# Side-chain replacements in a minibinder for a HicB-like antitoxin

The target is a HicB-like antitoxin domain-containing protein from Methanotrichaceae.

Target sequence: MKLNLTAEIWEGDRSYISKCPELGISSIGATPEEALGRLEEAAWFYLEDAESRGVLGDVESAAISPHKFATRIELVR

Starting binder sequence: DIRLQLIAKLNYLVDKLNGLDFVKFDLKDRLEEAIEKEGPDSPRAKELRKQIKEVEDEKAVLVEEAKDTFDALRAVSQ

Predicted starting complex, target first:
Amino acid sequence: MKLNLTAEIWEGDRSYISKCPELGISSIGATPEEALGRLEEAAWFYLEDAESRGVLGDVESAAISPHKFATRIELVR
Amino acid sequence: DIRLQLIAKLNYLVDKLNGLDFVKFDLKDRLEEAIEKEGPDSPRAKELRKQIKEVEDEKAVLVEEAKDTFDALRAVSQ
């Protein structure tokens, strides 16, 4: 099975931070490429653990759901 | 399980680093204001530069901890 996952990468002071919102995992690297590669490794480890716990199907279904949405909250002081 | 614990620690460290980026952004805005109003060598500008350095030093420690955490995750996953 192929999973298409999102990688969000941004630059910090001394590093690049990566995040996969579908799996709720993060990583870090000295370059954007390293941060992405480490994120992919962490995603692999996470999915292997989910499989060993018998919940891989649930994790994959949540990751590829087309019914995601975002909204804003307005707070007034 | 140890792998899940290490993944959670990475998430924690990244979240903390993002929070420190916000703090640093705020301090840099205040520093720009102090330079404009009081001069680049004013006591307020000097204090703000010190606080920015303290944030940068904390971030450096957390980056190293995140690297060590990822290395541990890789080691236990072999």
């Amino acid at each position: 099975m192929k999973l298409n996952l999102t990688a969000e990468i941004w630059e910090g002071d001394r590093s690049y931070i990566s995040k996969c919102p579908e799996l709720g995992i993060s990583s870090i690297g000295a370059t954007p490429e390293e941060a992405l590669g480490r994120l992919e490794e962490a995603a692999w480890f996470y999915l292997e653990d989910a499989e060993s716990r018998g919940v891989l199907g649930d994790v994959e279904s949540a990751a590829i759901s087309p019914h995601k949405f975002a909204t804003r909250i307005e707070l007034v002081r | 399980d140890i792998r899940l614990q290490l993944i959670a620690k990475l998430n924690y460290l990244v979240d903390k680093l993002n929070g420190l980026d916000f703090v640093k952004f705020d301090l840099k805005d205040r520093l720009e204001e102090a330079i404009e109003k009081e001069g680049p060598d004013s006591p307020r500008a000097k204090e703000l530069r010190k606080q920015i350095k303290e944030v940068e030093d904390e971030k450096a420690v957390l980056v190293e901890e995140a690297k060590d955490t990822f290395d541990a995750l890789r080691a236990v996953s072999q």

Every structure described here, and every rise, fall or lack of change in binding, is a computed estimate rather than a measurement.

## Contacts with the target's helical surface and strand edge

Problem 1. The starting design is the first baseline for comparison. Its Phe70, in the second helix, rests against target Arg38 and Glu41. Is Phe70Glu predicted to be good or bad for binding?

Solution. Bad, so the baseline stays. The variant cannot be placed reliably on the target. Glutamate removes a broad ring and brings negative charge toward target Glu41, either of which could be costly.

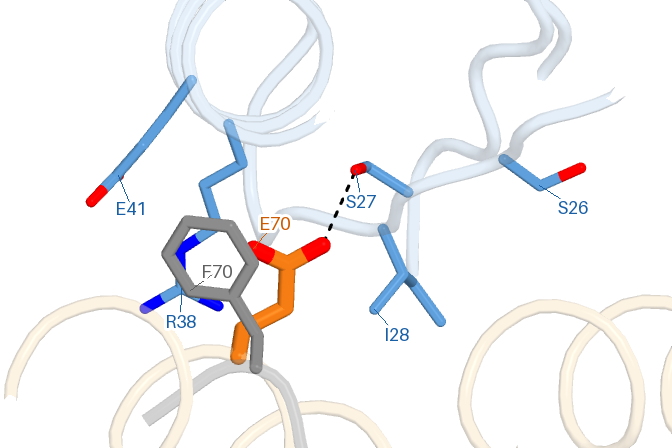
Phe70Glu near target Arg38 and Glu41, with the old side chain gray, the new one orange and target residues blue. Here and below, any dashes link polar atoms that lie close in one sampled model; the description keeps to bonds found in a majority of the models.

Problem 2. Phe70Leu keeps a nonpolar side chain where the binder's ring meets target Arg38 and Glu41. Should you expect a boost in binding?

Solution. No, expect a decline. The new contacts are uncertain, but hydrophobicity alone seems insufficient. Leucine may lack the flat surface needed to cover these long target side chains.

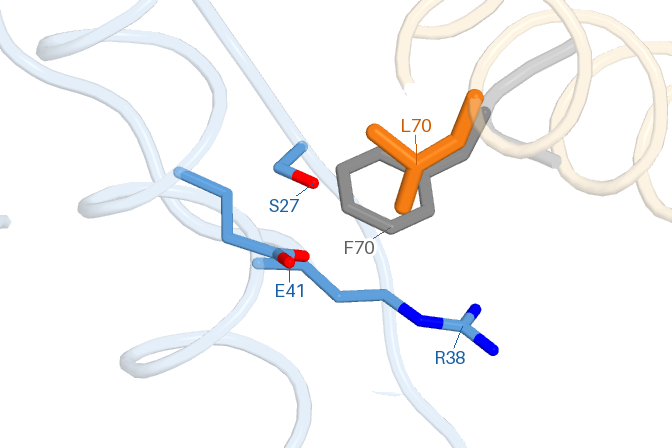
Phe70Leu beside target Ser27, Arg38 and Glu41.

Problem 3. In the binder's first helix, Leu4 touches target Tyr46 and Asp49. Binder Asn11 lies against target Ile25 and hydrogen-bonds to the backbone of Gly24 and Ser26, with a further bond to Ser26. What do Leu4Lys and Asn11Gln together do to binding?

Solution. They weaken predicted binding, and no dependable bound arrangement emerges. Lysine adds charge at a packing site, while glutamine may be too long for asparagine's hydrogen bonds. This round cannot separate the two effects.

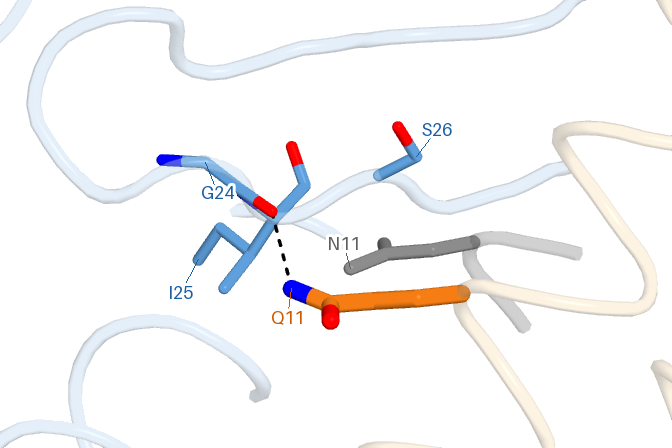
Asn11Gln with target Gly24, Ile25 and Ser26.

Problem 4. In the binder's second helix, Glu56 sits near the similarly charged target Asp13, and Leu73 leans on target Phe45. Is combining Glu56Leu with Leu73His likely to hurt the interaction?

Solution. Yes, it likely does. The modelled complex is too uncertain to show why. Polar histidine may suit target Phe45 poorly, outweighing any relief of charge repulsion.

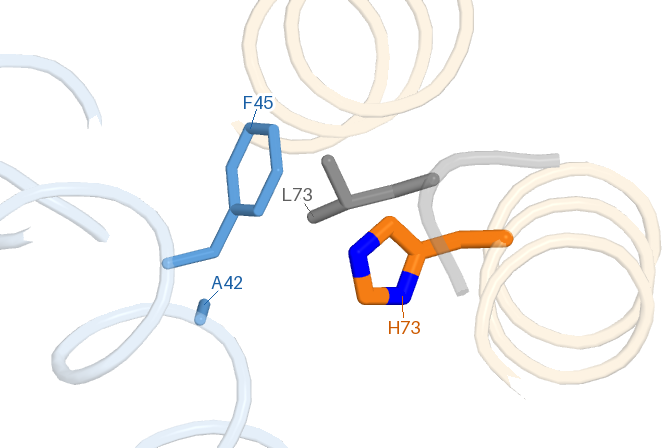
Leu73His next to target Ala42 and Phe45.

Problem 5. Asp1, in the loop that begins the binder, lies close to another negative residue, target Asp49. Is predicted binding lower or higher after Asp1Glu?

Solution. Neither; it is essentially the same, and the baseline stays. Glu1 only grazes target Asp49, and binder Lys24 loses its packing against target Asp13. Lengthening the side chain preserves its charge, which may explain the lack of change.

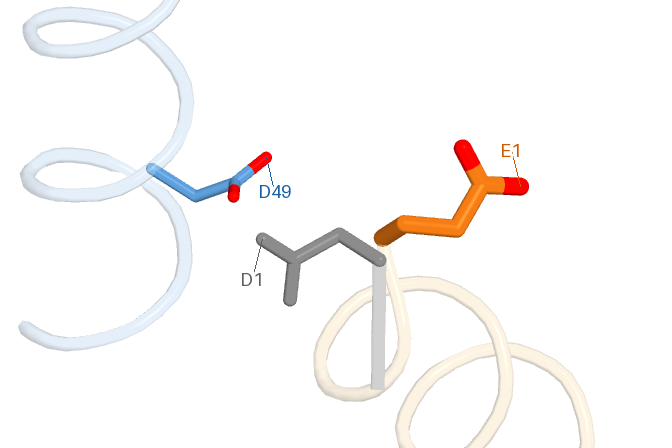
Asp1Glu and target Asp49.

Problem 6. Phe70Tyr adds a hydroxyl to the binder ring that covers target Arg38 and Glu41. Good or bad for predicted binding?

Solution. Bad. Without a trustworthy structure the cause is unclear, but the hydroxyl may crowd the site or be buried without a partner.

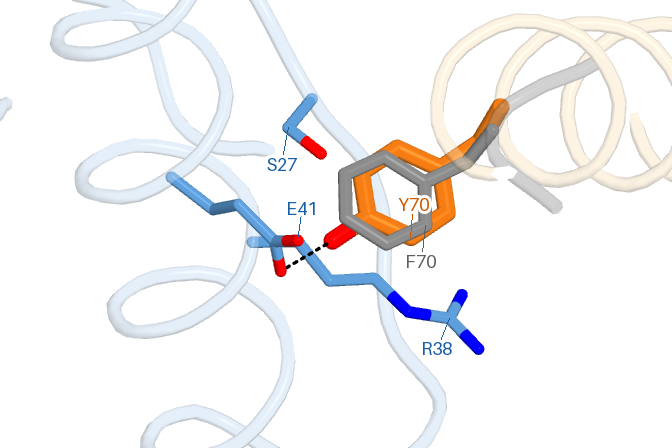
Phe70Tyr among target Ser27, Arg38 and Glu41.

Problem 7. Asp1Ser puts a small, neutral side chain in place of the binder's acid near target Asp49. Should you expect it to boost binding?

Solution. Yes, a boost is likely, and this variant becomes the baseline. Ser1 hydrogen-bonds to target Asp49. Since glutamate makes no difference here, the benefit probably comes from exchanging a repelling charge for a hydrogen-bond donor.

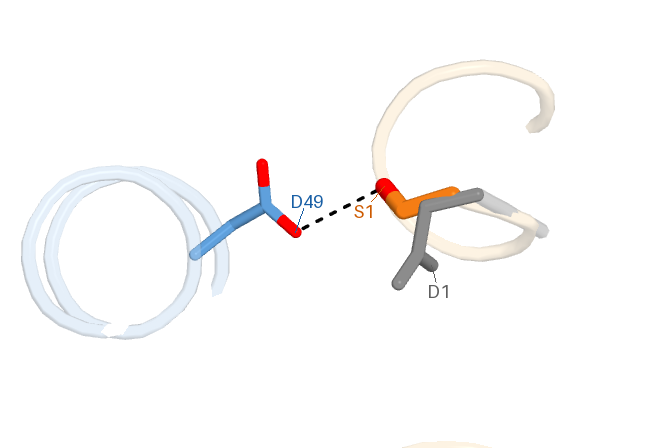
Asp1Ser beside target Asp49.

Problem 8. Binder Asn11 hydrogen-bonds to the target strand at Gly24 and Ser26, while Ser77, at the end of the binder's second helix, touches target Phe45. What do Asn11Leu and Ser77Leu do to binding?

Solution. They greatly weaken predicted binding and leave the binder's placement unresolved. Leucine's side chain cannot make asparagine's hydrogen bonds, so the strand's polar groups may go unsatisfied. Extra bulk at binder position 77 could also contribute.

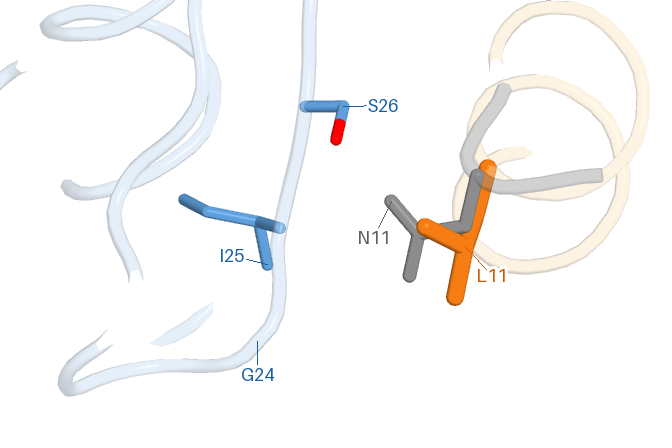
Asn11Leu alongside target Gly24, Ile25 and Ser26.

## The target's Asp13 loop and the surface around Arg38

Problem 9. In the binder's second helix, Lys59 lies against target Asp13 and forms a salt bridge with it, while Phe70 meets target Arg38 and Glu41. Are Lys59Gln and Phe70Leu together likely to hurt the interaction?

Solution. Yes, the predicted harm is large, and no new contacts can be assigned with confidence. Phe70Leu is unfavorable alone in the starting design. Glutamine may add to the cost by giving up the salt bridge with little in return.

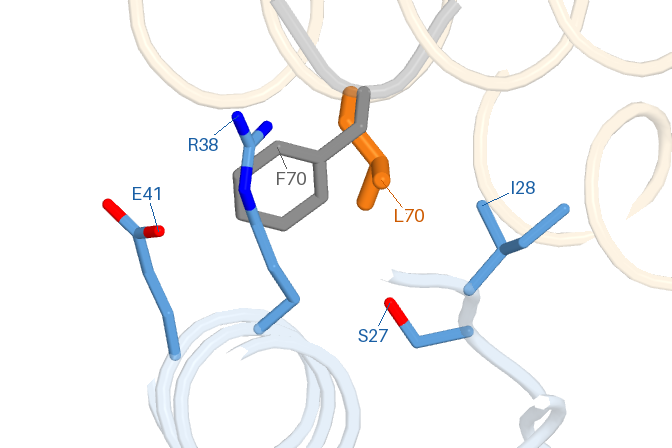
Phe70Leu with target Ser27, Ile28, Arg38 and Glu41.

Problem 10. Lys59Ile exchanges that same binder lysine, paired with target Asp13, for a branched hydrocarbon. Is predicted binding lower or higher?

Solution. Higher, and Ile59 joins Ser1 in the baseline. It nestles against target Asp13 and Arg14. Binder Asp21 also gains contact with target Gly12 and Asp13, including a hydrogen bond to the Asp13 backbone. A closer fit around this loop appears to outweigh the lost salt bridge.

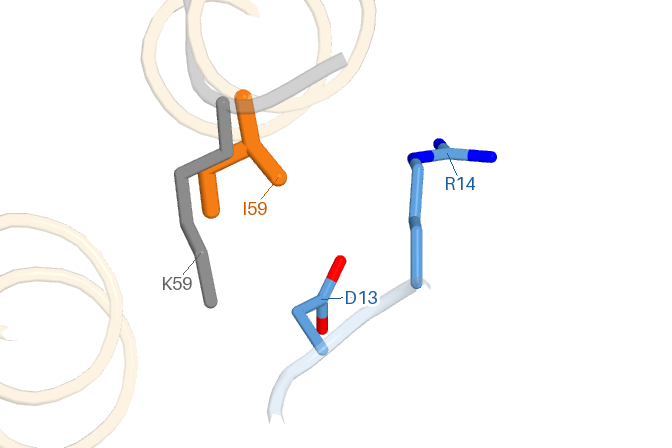
Lys59Ile at target Asp13 and Arg14.

Problem 11. Asn18, in the binder's first helix, touches and hydrogen-bonds to target Trp10. Binder Phe70 still covers target Arg38 and Glu41. Is Asn18Trp plus Phe70Trp good or bad for predicted binding?

Solution. Bad, so neither is kept. Both tryptophans retain the old packing partners, but the hydrogen bond to target Trp10 disappears. Binder Asn11 loses one bond to target Ser26, and binder Asp21 loses packing with target Asp13, though their like charges also separate. The larger rings may disturb the fit of neighboring polar groups.

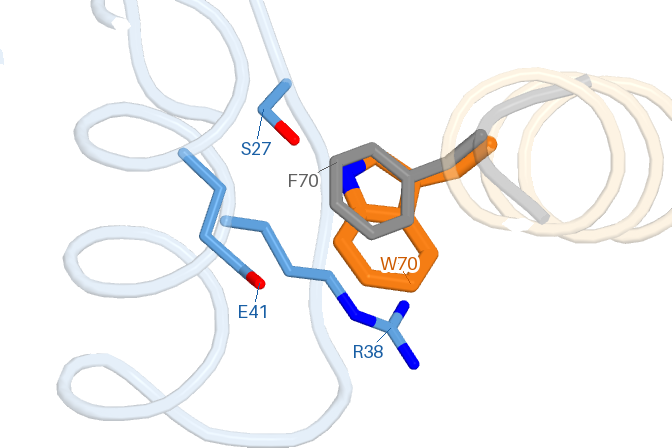
Phe70Trp near target Ser27, Arg38 and Glu41.

Problem 12. Binder Glu56 now only brushes target Arg14, and binder Phe70 rests on target Arg38 and Glu41. Should you expect Glu56Trp with Phe70Ala to boost binding?

Solution. No, expect a decline. Trp56 hydrogen-bonds to target Asp13 and lies against Arg14, but Ala70 reaches only target Arg38. Binder Asp71 gains a salt bridge to that arginine, binder Arg3 shifts its packing from target Asp49 to Phe45, and binder Leu10 leaves target Ser26 and Ser27. Losing the phenyl ring plausibly outweighs the gains, although neither replacement is tested alone.

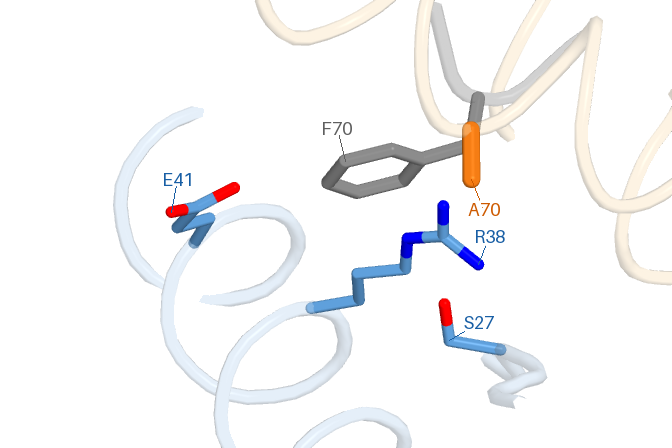
Phe70Ala beside target Ser27, Arg38 and Glu41.

Problem 13. Glu56 and Lys67, both in the binder's second helix, make only glancing contact with target Arg14 and Arg38, respectively. What do Glu56Ser and Lys67Ile do to binding?

Solution. They strengthen predicted binding, and both enter the baseline. Ser56 has no consistent partner and Ile67 just skims target Ile28 and Arg38, so the contacts explain little. Removing negative charge near target Asp13 and positive charge near target Arg38 may ease repulsion.

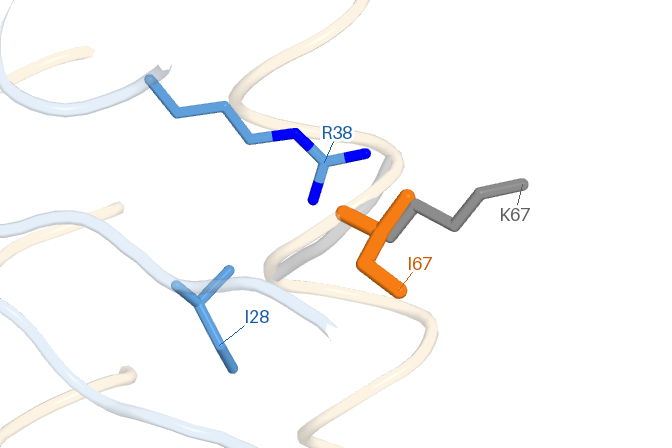
Lys67Ile with target Ile28 and Arg38.

## The target's Ile28 and the neighboring loop

Problem 14. In the binder's first helix, Leu17 scarcely reaches target Ile17 and Ile28. Binder Lys24 touches target Asp13 and forms a salt bridge with it. Are Leu17Val and Lys24Ala likely to hurt the interaction?

Solution. No, they are expected to help, and both are carried forward. Val17 settles against target Ile28, while Ala24 still touches target Asp13. Binder Val14, Asn18 and Phe25 gain contacts with target Ser27, Ile17 and Gly12, respectively. Binder Leu10 loses target Ser26 and Ser27, and binder Asn11 gives up one bond to Ser26. The smaller side chains may let this part of the helix seat more closely.

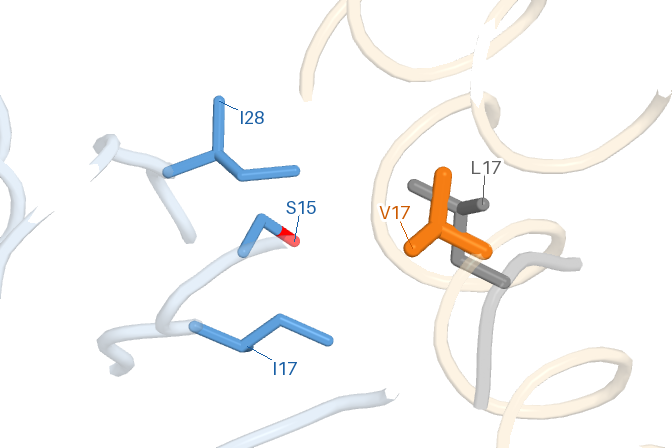
Leu17Val among target Ser15, Ile17 and Ile28.

Problem 15. In this baseline, binder Ser56 hydrogen-bonds to target Asp13 and Arg14. Val63, in the same helix, contacts target Ser15 and Ile28. Is predicted binding lower or higher after Ser56His and Val63Pro?

Solution. Lower, and the baseline stands. His56 keeps both hydrogen bonds and adds packing against target Arg14, but Pro63 loses target Ser15. Binder Ala60 parts from target Arg14, and the charge of binder Asp21 comes near target Asp13. Proline tends to distort helices, making it the likelier cause.

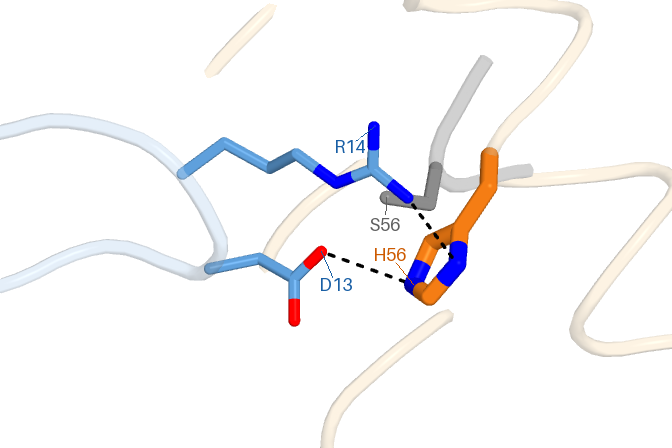
Ser56His near target Asp13 and Arg14.

Problem 16. In the binder's first helix, Ile7 rests on target Tyr46. Binder Asp21 touches target Gly12 and Asp13 and hydrogen-bonds to the latter's backbone. Is Ile7Val plus Asp21Thr good or bad for predicted binding?

Solution. Very bad, so neither is kept. Val7 hardly reaches target Ile25 and Tyr46, and Thr21 retains only target Gly12. Binder Leu4 and Phe25 lose packing with target Asp49 and Asp13, respectively, and binder Ser56 loses its bond to target Arg14. The pair probably loosens two well-separated anchors on one helix.

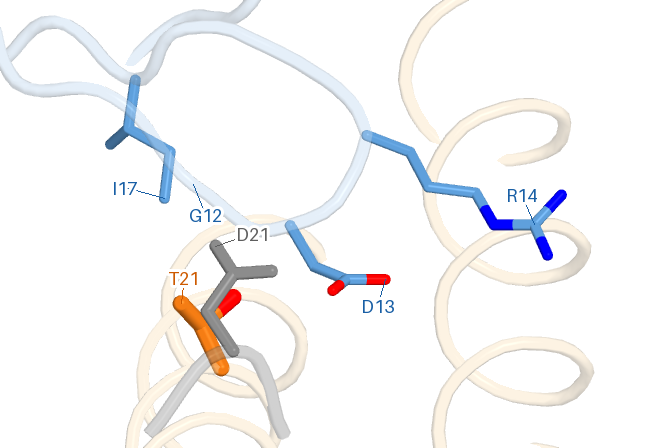
Asp21Thr with target Gly12, Asp13, Arg14 and Ile17.

## The whole interface

The best design comes from round 14 and carries Asp1Ser, Leu17Val, Lys24Ala, Glu56Ser, Lys59Ile and Lys67Ile. It is predicted to bind far better than the start, with a confidently modelled interface.

Final binder sequence: SIRLQLIAKLNYLVDKVNGLDFVAFDLKDRLEEAIEKEGPDSPRAKELRKQIKEVSDEIAVLVEEAIDTFDALRAVSQ

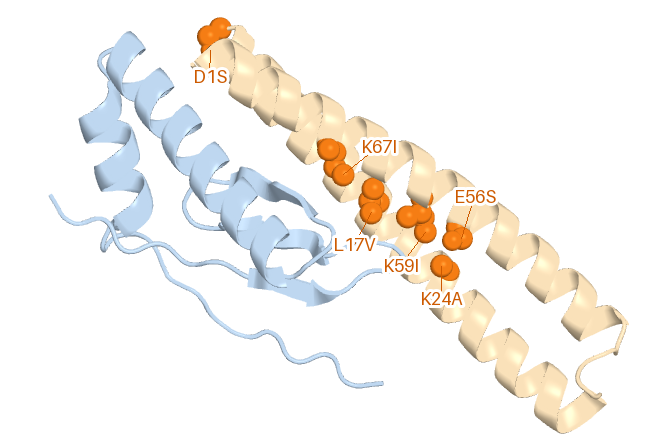
The final complex, with the target pale blue, the binder pale orange and side chains that differ from the start as orange spheres.

Against the target's helical surface, the predictions favor phenylalanine at binder position 70, where glutamate, leucine and tyrosine each do worse. They also favor a neutral hydrogen-bond donor at binder position 1, opposite target Asp49. Paired replacements suggest keeping the binder's nonpolar Leu4, Ile7 and Leu73 against target Tyr46 and Phe45.

Along the target's strands and loop, the favored design uses short polar side chains, binder Asn11, Asn18 and Asp21, for hydrogen bonds, and branched nonpolar ones, binder Val17, Ile59, Val63 and Ile67, for packing. Small residues at binder positions 24 and 56 accompany the gains. Among these, only Ile59 has been tested by itself.

The predictions argue against facing a target charge with a like one, and against assuming that every salt bridge is worth keeping. More tentatively, they discourage bulky rings at binder positions 18 and 70 together, proline within the second helix, and replacements that sacrifice hydrogen bonds to the target's backbone.